The target was the uncharacterized 14.6 kDa protein in the sodA1 3' region of Leptolyngbya boryana.

Target sequence: MQTLAQMDILVVDDDPDTRDLLRFMLEDEGAIVTVAPNAKEALSLLERELPKLLVSDVAMPEMDGFELIGRVRELPKGETLPAIALTAYAREEDRQAALRSGFNDYLTKPVDPLELIRLVQQYCLAFPPDA

Starting minibinder sequence: STVRITVRFEGDDPEQLRQAVEWILTIARRLGLDVEVRVEGDTVTIEVRGLSPRQATAIAAYVRMIARELGLEVRVEVRTD

Backbone model:
């Protein structure tokens, strides 16, 4: 069953293994996945068209995920774009930092595939694509 | 054609080795793949069979991500059946 059919998802991570894994998992559920290897490319894509969901690594060189989400929240309609942070840190202070930066939720690395799908479904179903 | 992956984790923390195995078993079971696990001291060897090339790319990526995040030594070998 493809529970994410026709959901456009942007994945931002500087690690090619993470990009490959997340694309596979999400496409296996029917999503349309675009990947970006850094925040600059991600912003270029986002300025052209917002996806249904953004999944972004926090720890990226040059522009990190906190700065990226801050820029996204300033885009037209970017204030309400669902966004999930990927972080290596599981502490409560790390969760709070991601949420205060503008992310809606987070996942810890290494990514649990079941938790990834569950969380992505939660945010995509809460904000279905416009008819 | 199908592919097999042989993964060898090495580390001195048995809990991290166990966790790595559990994550790989979870994704392999989700995908309906054949899996064998062998434990030899501080080394765990996992063989996953029946993968498509696309599945093999994803599993290899996940294995490397697990090793990096848990600080485990890893070797991944991919072979066409």
């Amino acid at each position: 069953m493809q529970t994410l059919a026709q959901m456009d998802i942007l994945v931002v991570d500087d690690d090619p293994d993470t990009r490959d894994l997340l694309r596979f998992m999400l496409e296996d559920e029917g999503a349309i996945v675009t990947v970006a290897p850094n925040a600059k490319e991600a912003l270029s894509l986002l300025e052209r068209e917002l996806p249904k969901l953004l999944v972004s690594d926090v720890a990226m060189p040059e522009m990190d995920g906190f700065e990226l989400i801050g820029r996204v929240r300033e885009l037209p309609k970017g204030e309400t774009l669902p966004a999930i942070a990927l972080t290596a840190y599981a502490r409560e202070e790390d969760r709070q930092a991601a949420l205060r930066s503008g992310f809606n939720d987070y996942l810890t690395k290494p990514v649990d595939p079941l938790e990834l799908i569950r969380l992505v479904q939660q945010y995509c179903l809460a904000f279905p694509p416009d008819a | 054609s199908t592919v097999r992956i042989t993964v060898r984790f090495e580390g001195d923390d048995p809990e991290q080795l166990r966790q790595a195995v559990e994550w790989i078993l979870t994704i392999a079971r989700r995908l309906g793949l054949d899996v064998e696990v062998r434990v030899e001291g501080d080394t765990v060897t996992i063989e996953v069979r029946g993968l498509s090339p696309r599945q093999a790319t994803a599993i290899a990526a996940y294995v490397r991500m697990i090793a990096r995040e848990l600080g485990l030594e890893v070797r991944v070998e991919v072979r066409t059946d």

All structures were modelled, and every binding effect is a prediction rather than a measurement.

Leucine in place of binder Ile24 and Ile59, with isoleucine in place of Met65, was predicted to leave binding about unchanged. Neither leucine made steady contact. On helix 2, Met65 had touched target Leu21, Pro110 and Val111, whereas the shorter, branched isoleucine met Asp17, Thr18 and Leu21. The starting design remained the parent, the best design so far.

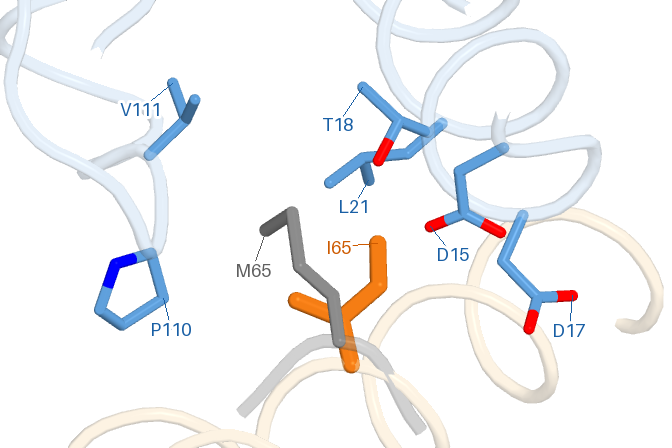
Isoleucine (orange) in place of Met65 (gray), with target residues (blue) including Asp17, Thr18, Leu21 and Pro110. These views use one predicted model apiece and draw its polar contacts as dashes; the text counts only contacts that most of the models share.

Leucine in place of Arg54, valine in place of Ala61 and tryptophan in place of Tyr62 made a poorer predicted binder. In the parent, Arg54 formed a salt bridge with target Glu27, and Tyr62 hydrogen-bonded to the backbone of target Val111. Losing these polar groups may have mattered, but the mutant could not be reliably positioned on the target.

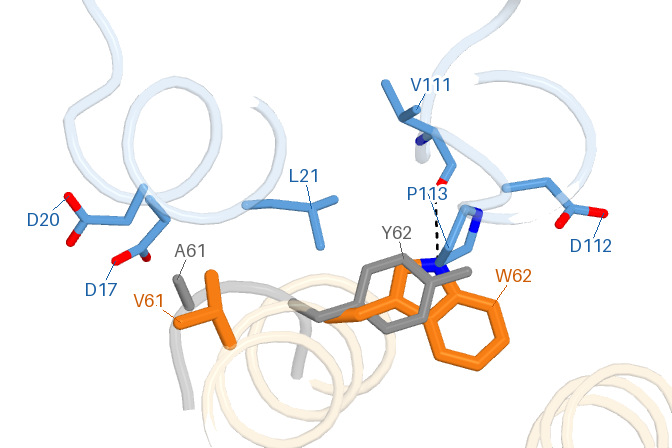
Tryptophan in place of Tyr62 and valine in place of Ala61, with target Asp17, Leu21, Val111 and Pro113.

When arginine was introduced in place of Thr26, isoleucine in place of Met65 and glutamate in place of Arg79, predicted binding improved greatly. On helix 1, position 26 exchanged contact with target Leu114 for a salt bridge to Asp112. Glu79, on strand 4, made no steady contact, and Ile65 repeated its contacts from the earlier neutral mutant, so the salt bridge was the likeliest contributor, though it was not isolated. This mutant became the parent.

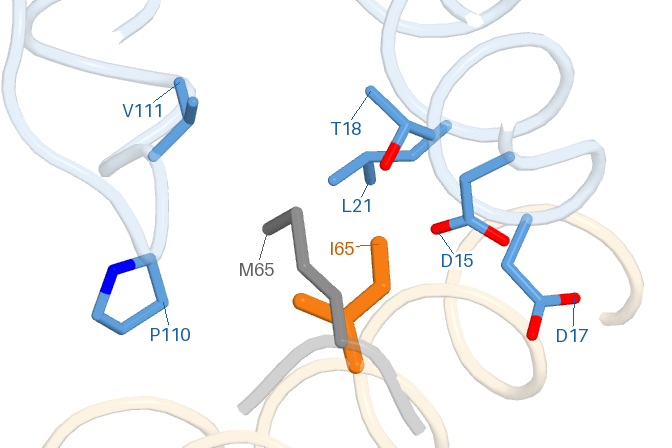
Isoleucine in place of Met65, with target Asp17, Thr18 and Leu21.

With glutamate in place of Gln55 and tyrosine in place of Glu69, computed binding strength held roughly steady. Both helix 2 positions kept their target partners, Phe24 and Pro110 respectively, suggesting that neither contact required a particular charge. The parent was retained.

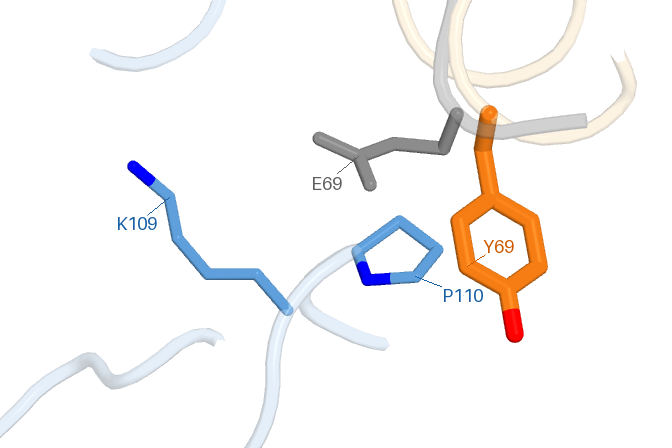
Tyrosine in place of Glu69, with target Lys109 and Pro110.

Lysine in place of Thr57, methionine in place of Ile66 and tyrosine in place of Glu69 slightly hurt predicted binding. Thr57 had rested against target Asp20, which lysine only grazed despite its complementary charge. Tyr69 stayed on target Pro110, and neither residue at position 66 engaged the target steadily.

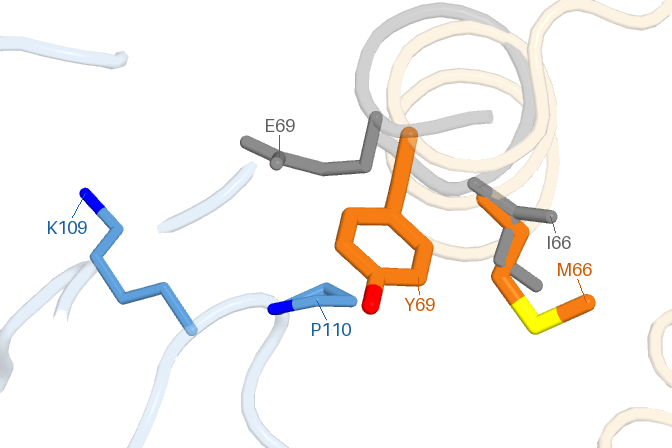
Tyrosine in place of Glu69 and methionine in place of Ile66, with target Lys109 and Pro110.

Alanine in place of Gln19, again with lysine in place of Thr57 and tyrosine in place of Glu69, was predicted to strengthen binding slightly. Lys57 and Tyr69 behaved as before, while the retained Ile66 regained contact with target Pro110. Keeping isoleucine may have helped, as may the helix-favoring alanine, which lay off the interface in helix 1. All three mutations were carried forward.

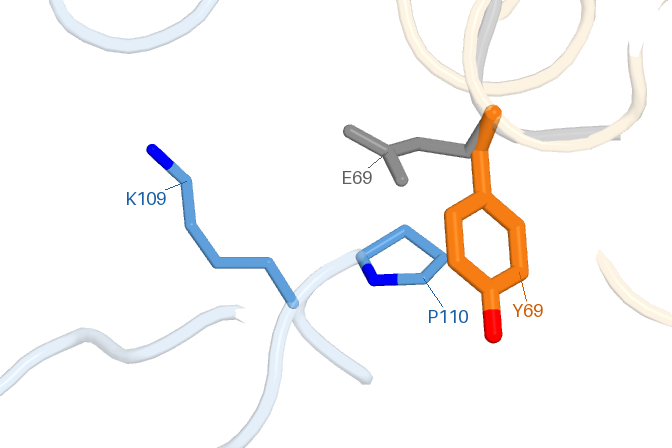
Tyrosine in place of Glu69, beside target Lys109 and Pro110.

Relative to this parent, glutamine in place of Ala19 and phenylalanine in place of Ile59 gave a poorer predicted binder. Neither position touched the target steadily, yet binder Trp23 lost contact with target Asp112. The bulky ring on helix 2 may have disturbed the binder's own packing.

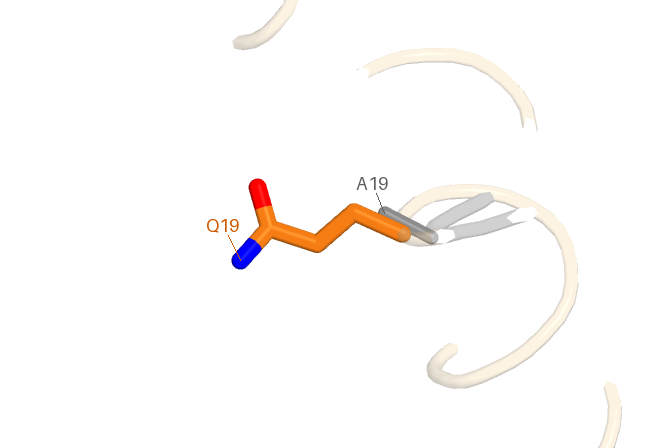
Glutamine in place of Ala19, with no target residue close enough to show.

When glutamine in place of Ala19 was paired with phenylalanine in place of Trp23, modelled binding stayed about the same. The smaller ring kept target Pro110 but no longer reached Asp112. Tolerance of Gln19 here pointed to Phe59 as the preceding mutant's main liability. Neither mutation was kept.

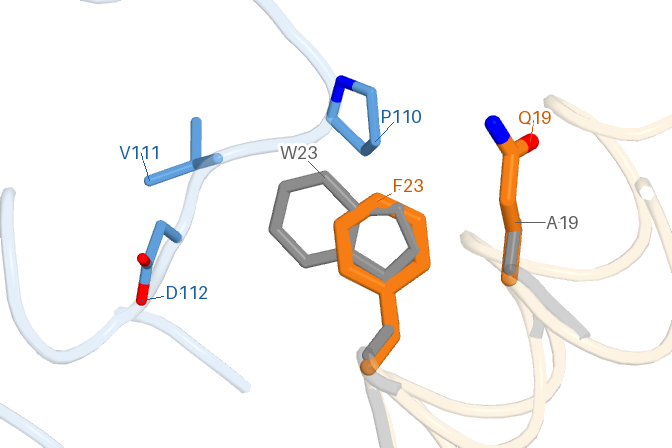
Phenylalanine in place of Trp23 and glutamine in place of Ala19, with target Pro110, Val111 and Asp112.

With threonine in place of Arg4 and tyrosine in place of Arg30, predicted binding strength grew. On helix 1, Arg30 had formed a salt bridge with target Glu29 and touched Leu114. Tyrosine hydrogen-bonded to Glu29 and lay against target Pro113, Leu114 and Ile117, plausibly covering this nonpolar patch better while still satisfying the carboxylate. Position 4, on strand 1, had no steady target partner. This mutant became the parent.

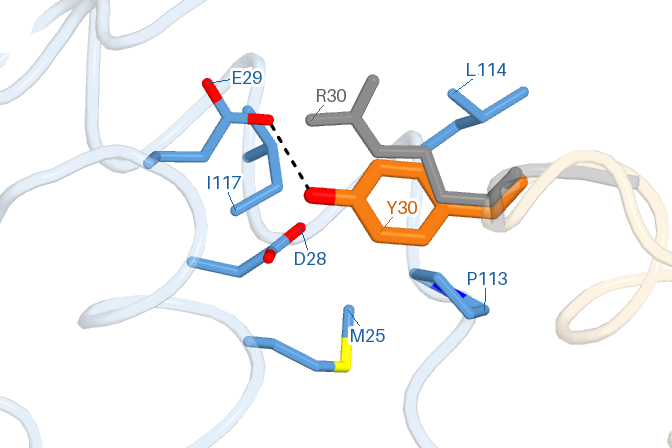
Tyrosine in place of Arg30, with target Glu29, Pro113, Leu114 and Ile117.

Restoring arginine in place of Thr4 and glutamine in place of Ala19 slightly hurt computed binding. Both lay outside the interface, so any effect was presumably indirect. Binder Tyr30 traded target Pro113 and Ile117 for Met25, and binder Ile66 lost target Pro110.

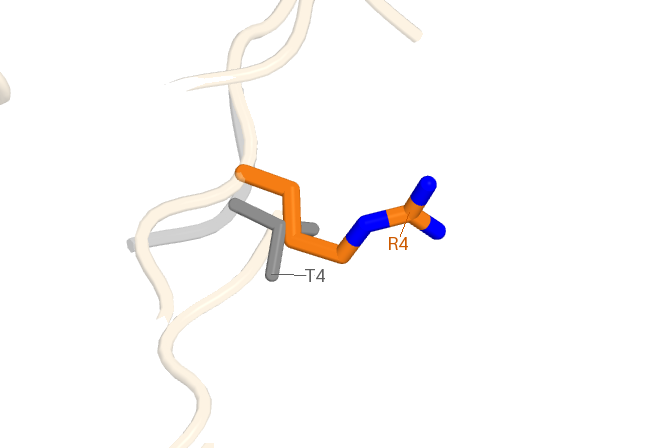
Arginine in place of Thr4, with no target residue close enough to show.

Arginine in place of both Thr4 and Tyr30, with tyrosine in place of Ala19, was predicted to weaken binding. Arg30 recovered its salt bridge with target Glu29 but gave up Pro113 and Ile117. This supported the value of a ring at position 30, although the two mutations outside the interface could also have contributed.

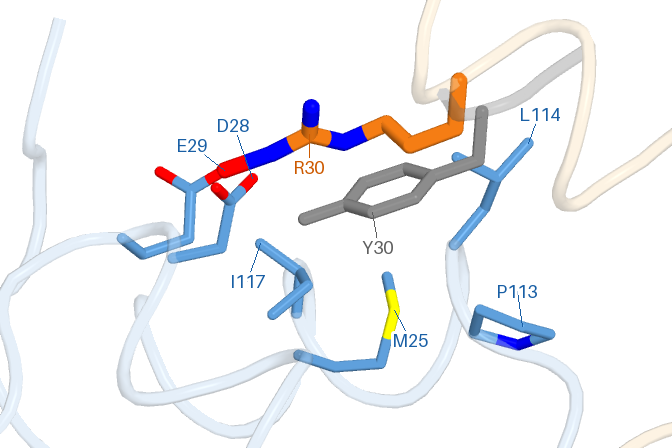
Arginine in place of Tyr30, with target Glu29, Pro113, Leu114 and Ile117.

Tryptophan in place of Leu31, on helix 1, gave a binder predicted to be roughly equivalent to the parent. Leucine had touched target Phe24, whereas the indole met Met25 and hydrogen-bonded to Asp28. Losses elsewhere may have offset that bond, as binder Trp23 left target Pro110, and binder Ile27 and Tyr30 left target Pro113. Leu31 was retained.

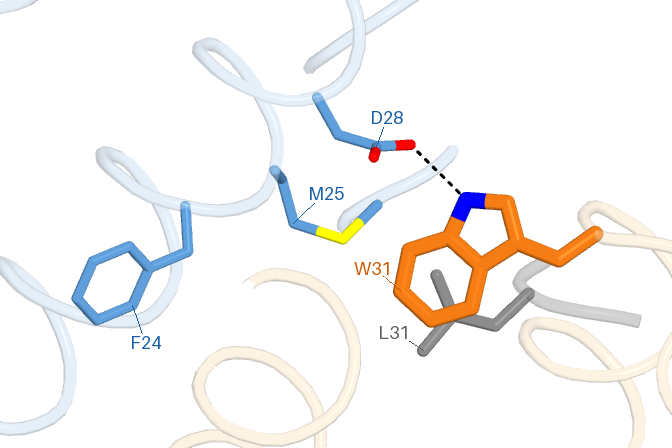
Tryptophan in place of Leu31, with target Phe24, Met25 and Asp28.

When arginine was introduced in place of Ala60 and serine in place of Ala61, predicted binding changed little. On helix 2, the small serine preserved alanine's contact with target Asp17, and Arg60 found no steady partner. Binder Lys57 came near the like-charged target Arg23 without evident net cost. The parent stood.

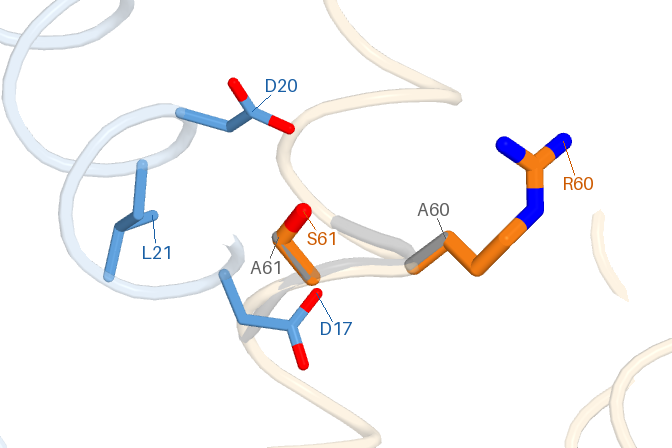
Serine in place of Ala61 and arginine in place of Ala60, with target Asp17, Asp20 and Leu21.

With isoleucine in place of Val7 and phenylalanine in place of Tyr69, modelled binding strength persisted. Position 7, on strand 1, stayed off the interface. Phenylalanine rested on target Pro110 as tyrosine had, suggesting that the hydroxyl was dispensable. These mutations were not adopted.

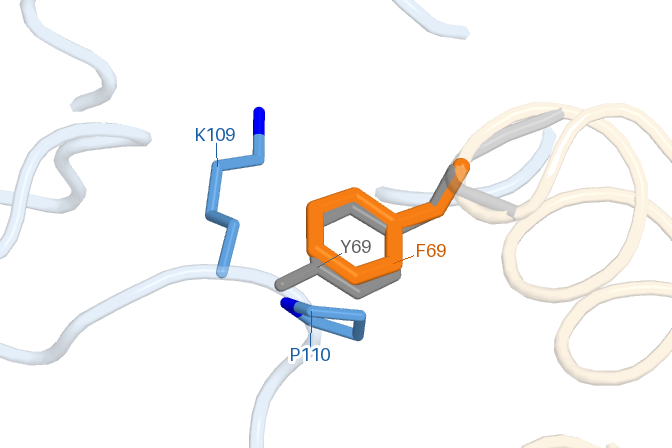
Phenylalanine in place of Tyr69, with target Lys109 and Pro110.

The best design overall carried Thr4, Ala19, Arg26, Tyr30, Lys57, Ile65, Tyr69 and Glu79, and was predicted to bind far better than the starting design.

Final sequence: STVTITVRFEGDDPEQLRAAVEWILRIARYLGLDVEVRVEGDTVTIEVRGLSPRQAKAIAAYVRIIARYLGLEVRVEVETD

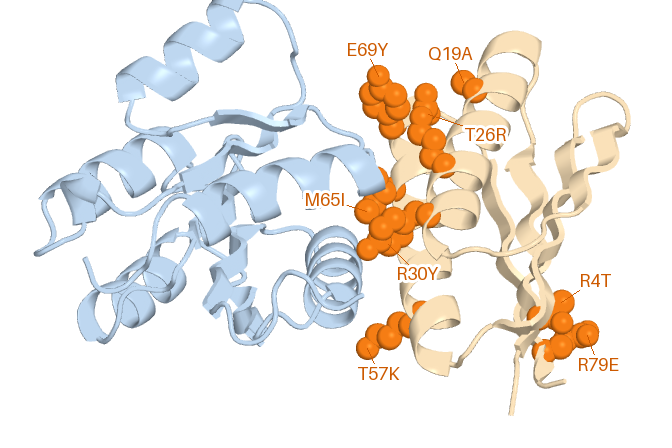
The final complex, with the target pale blue, the binder pale orange and side chains that differ from the start as orange spheres.

The predictions favored two binder helices that covered the target's nonpolar residues and paired arginines with its acidic ones. On helix 1, the clearest gains, each made alongside other mutations, came with arginine at 26 facing target Asp112 and tyrosine at 30 spanning target Glu29, Pro113, Leu114 and Ile117. An aromatic residue at 23 and aliphatic residues at 27 and 31 completed that face.

On helix 2, the favored design kept Arg54 against target Phe24 and Glu27, Tyr62 against target Leu21, Pro113 and the Val111 backbone, and the never-varied Arg64 and Arg68 at the acidic patch of target Asp15 and Asp17. It had a small residue at 61 and isoleucines at 65 and 66, while positions 55 and 69 appeared tolerant. The predictions disfavored replacing Arg54, Ala61 and Tyr62 together with hydrophobic residues and, less certainly, returning arginine to 30 or placing phenylalanine at 59.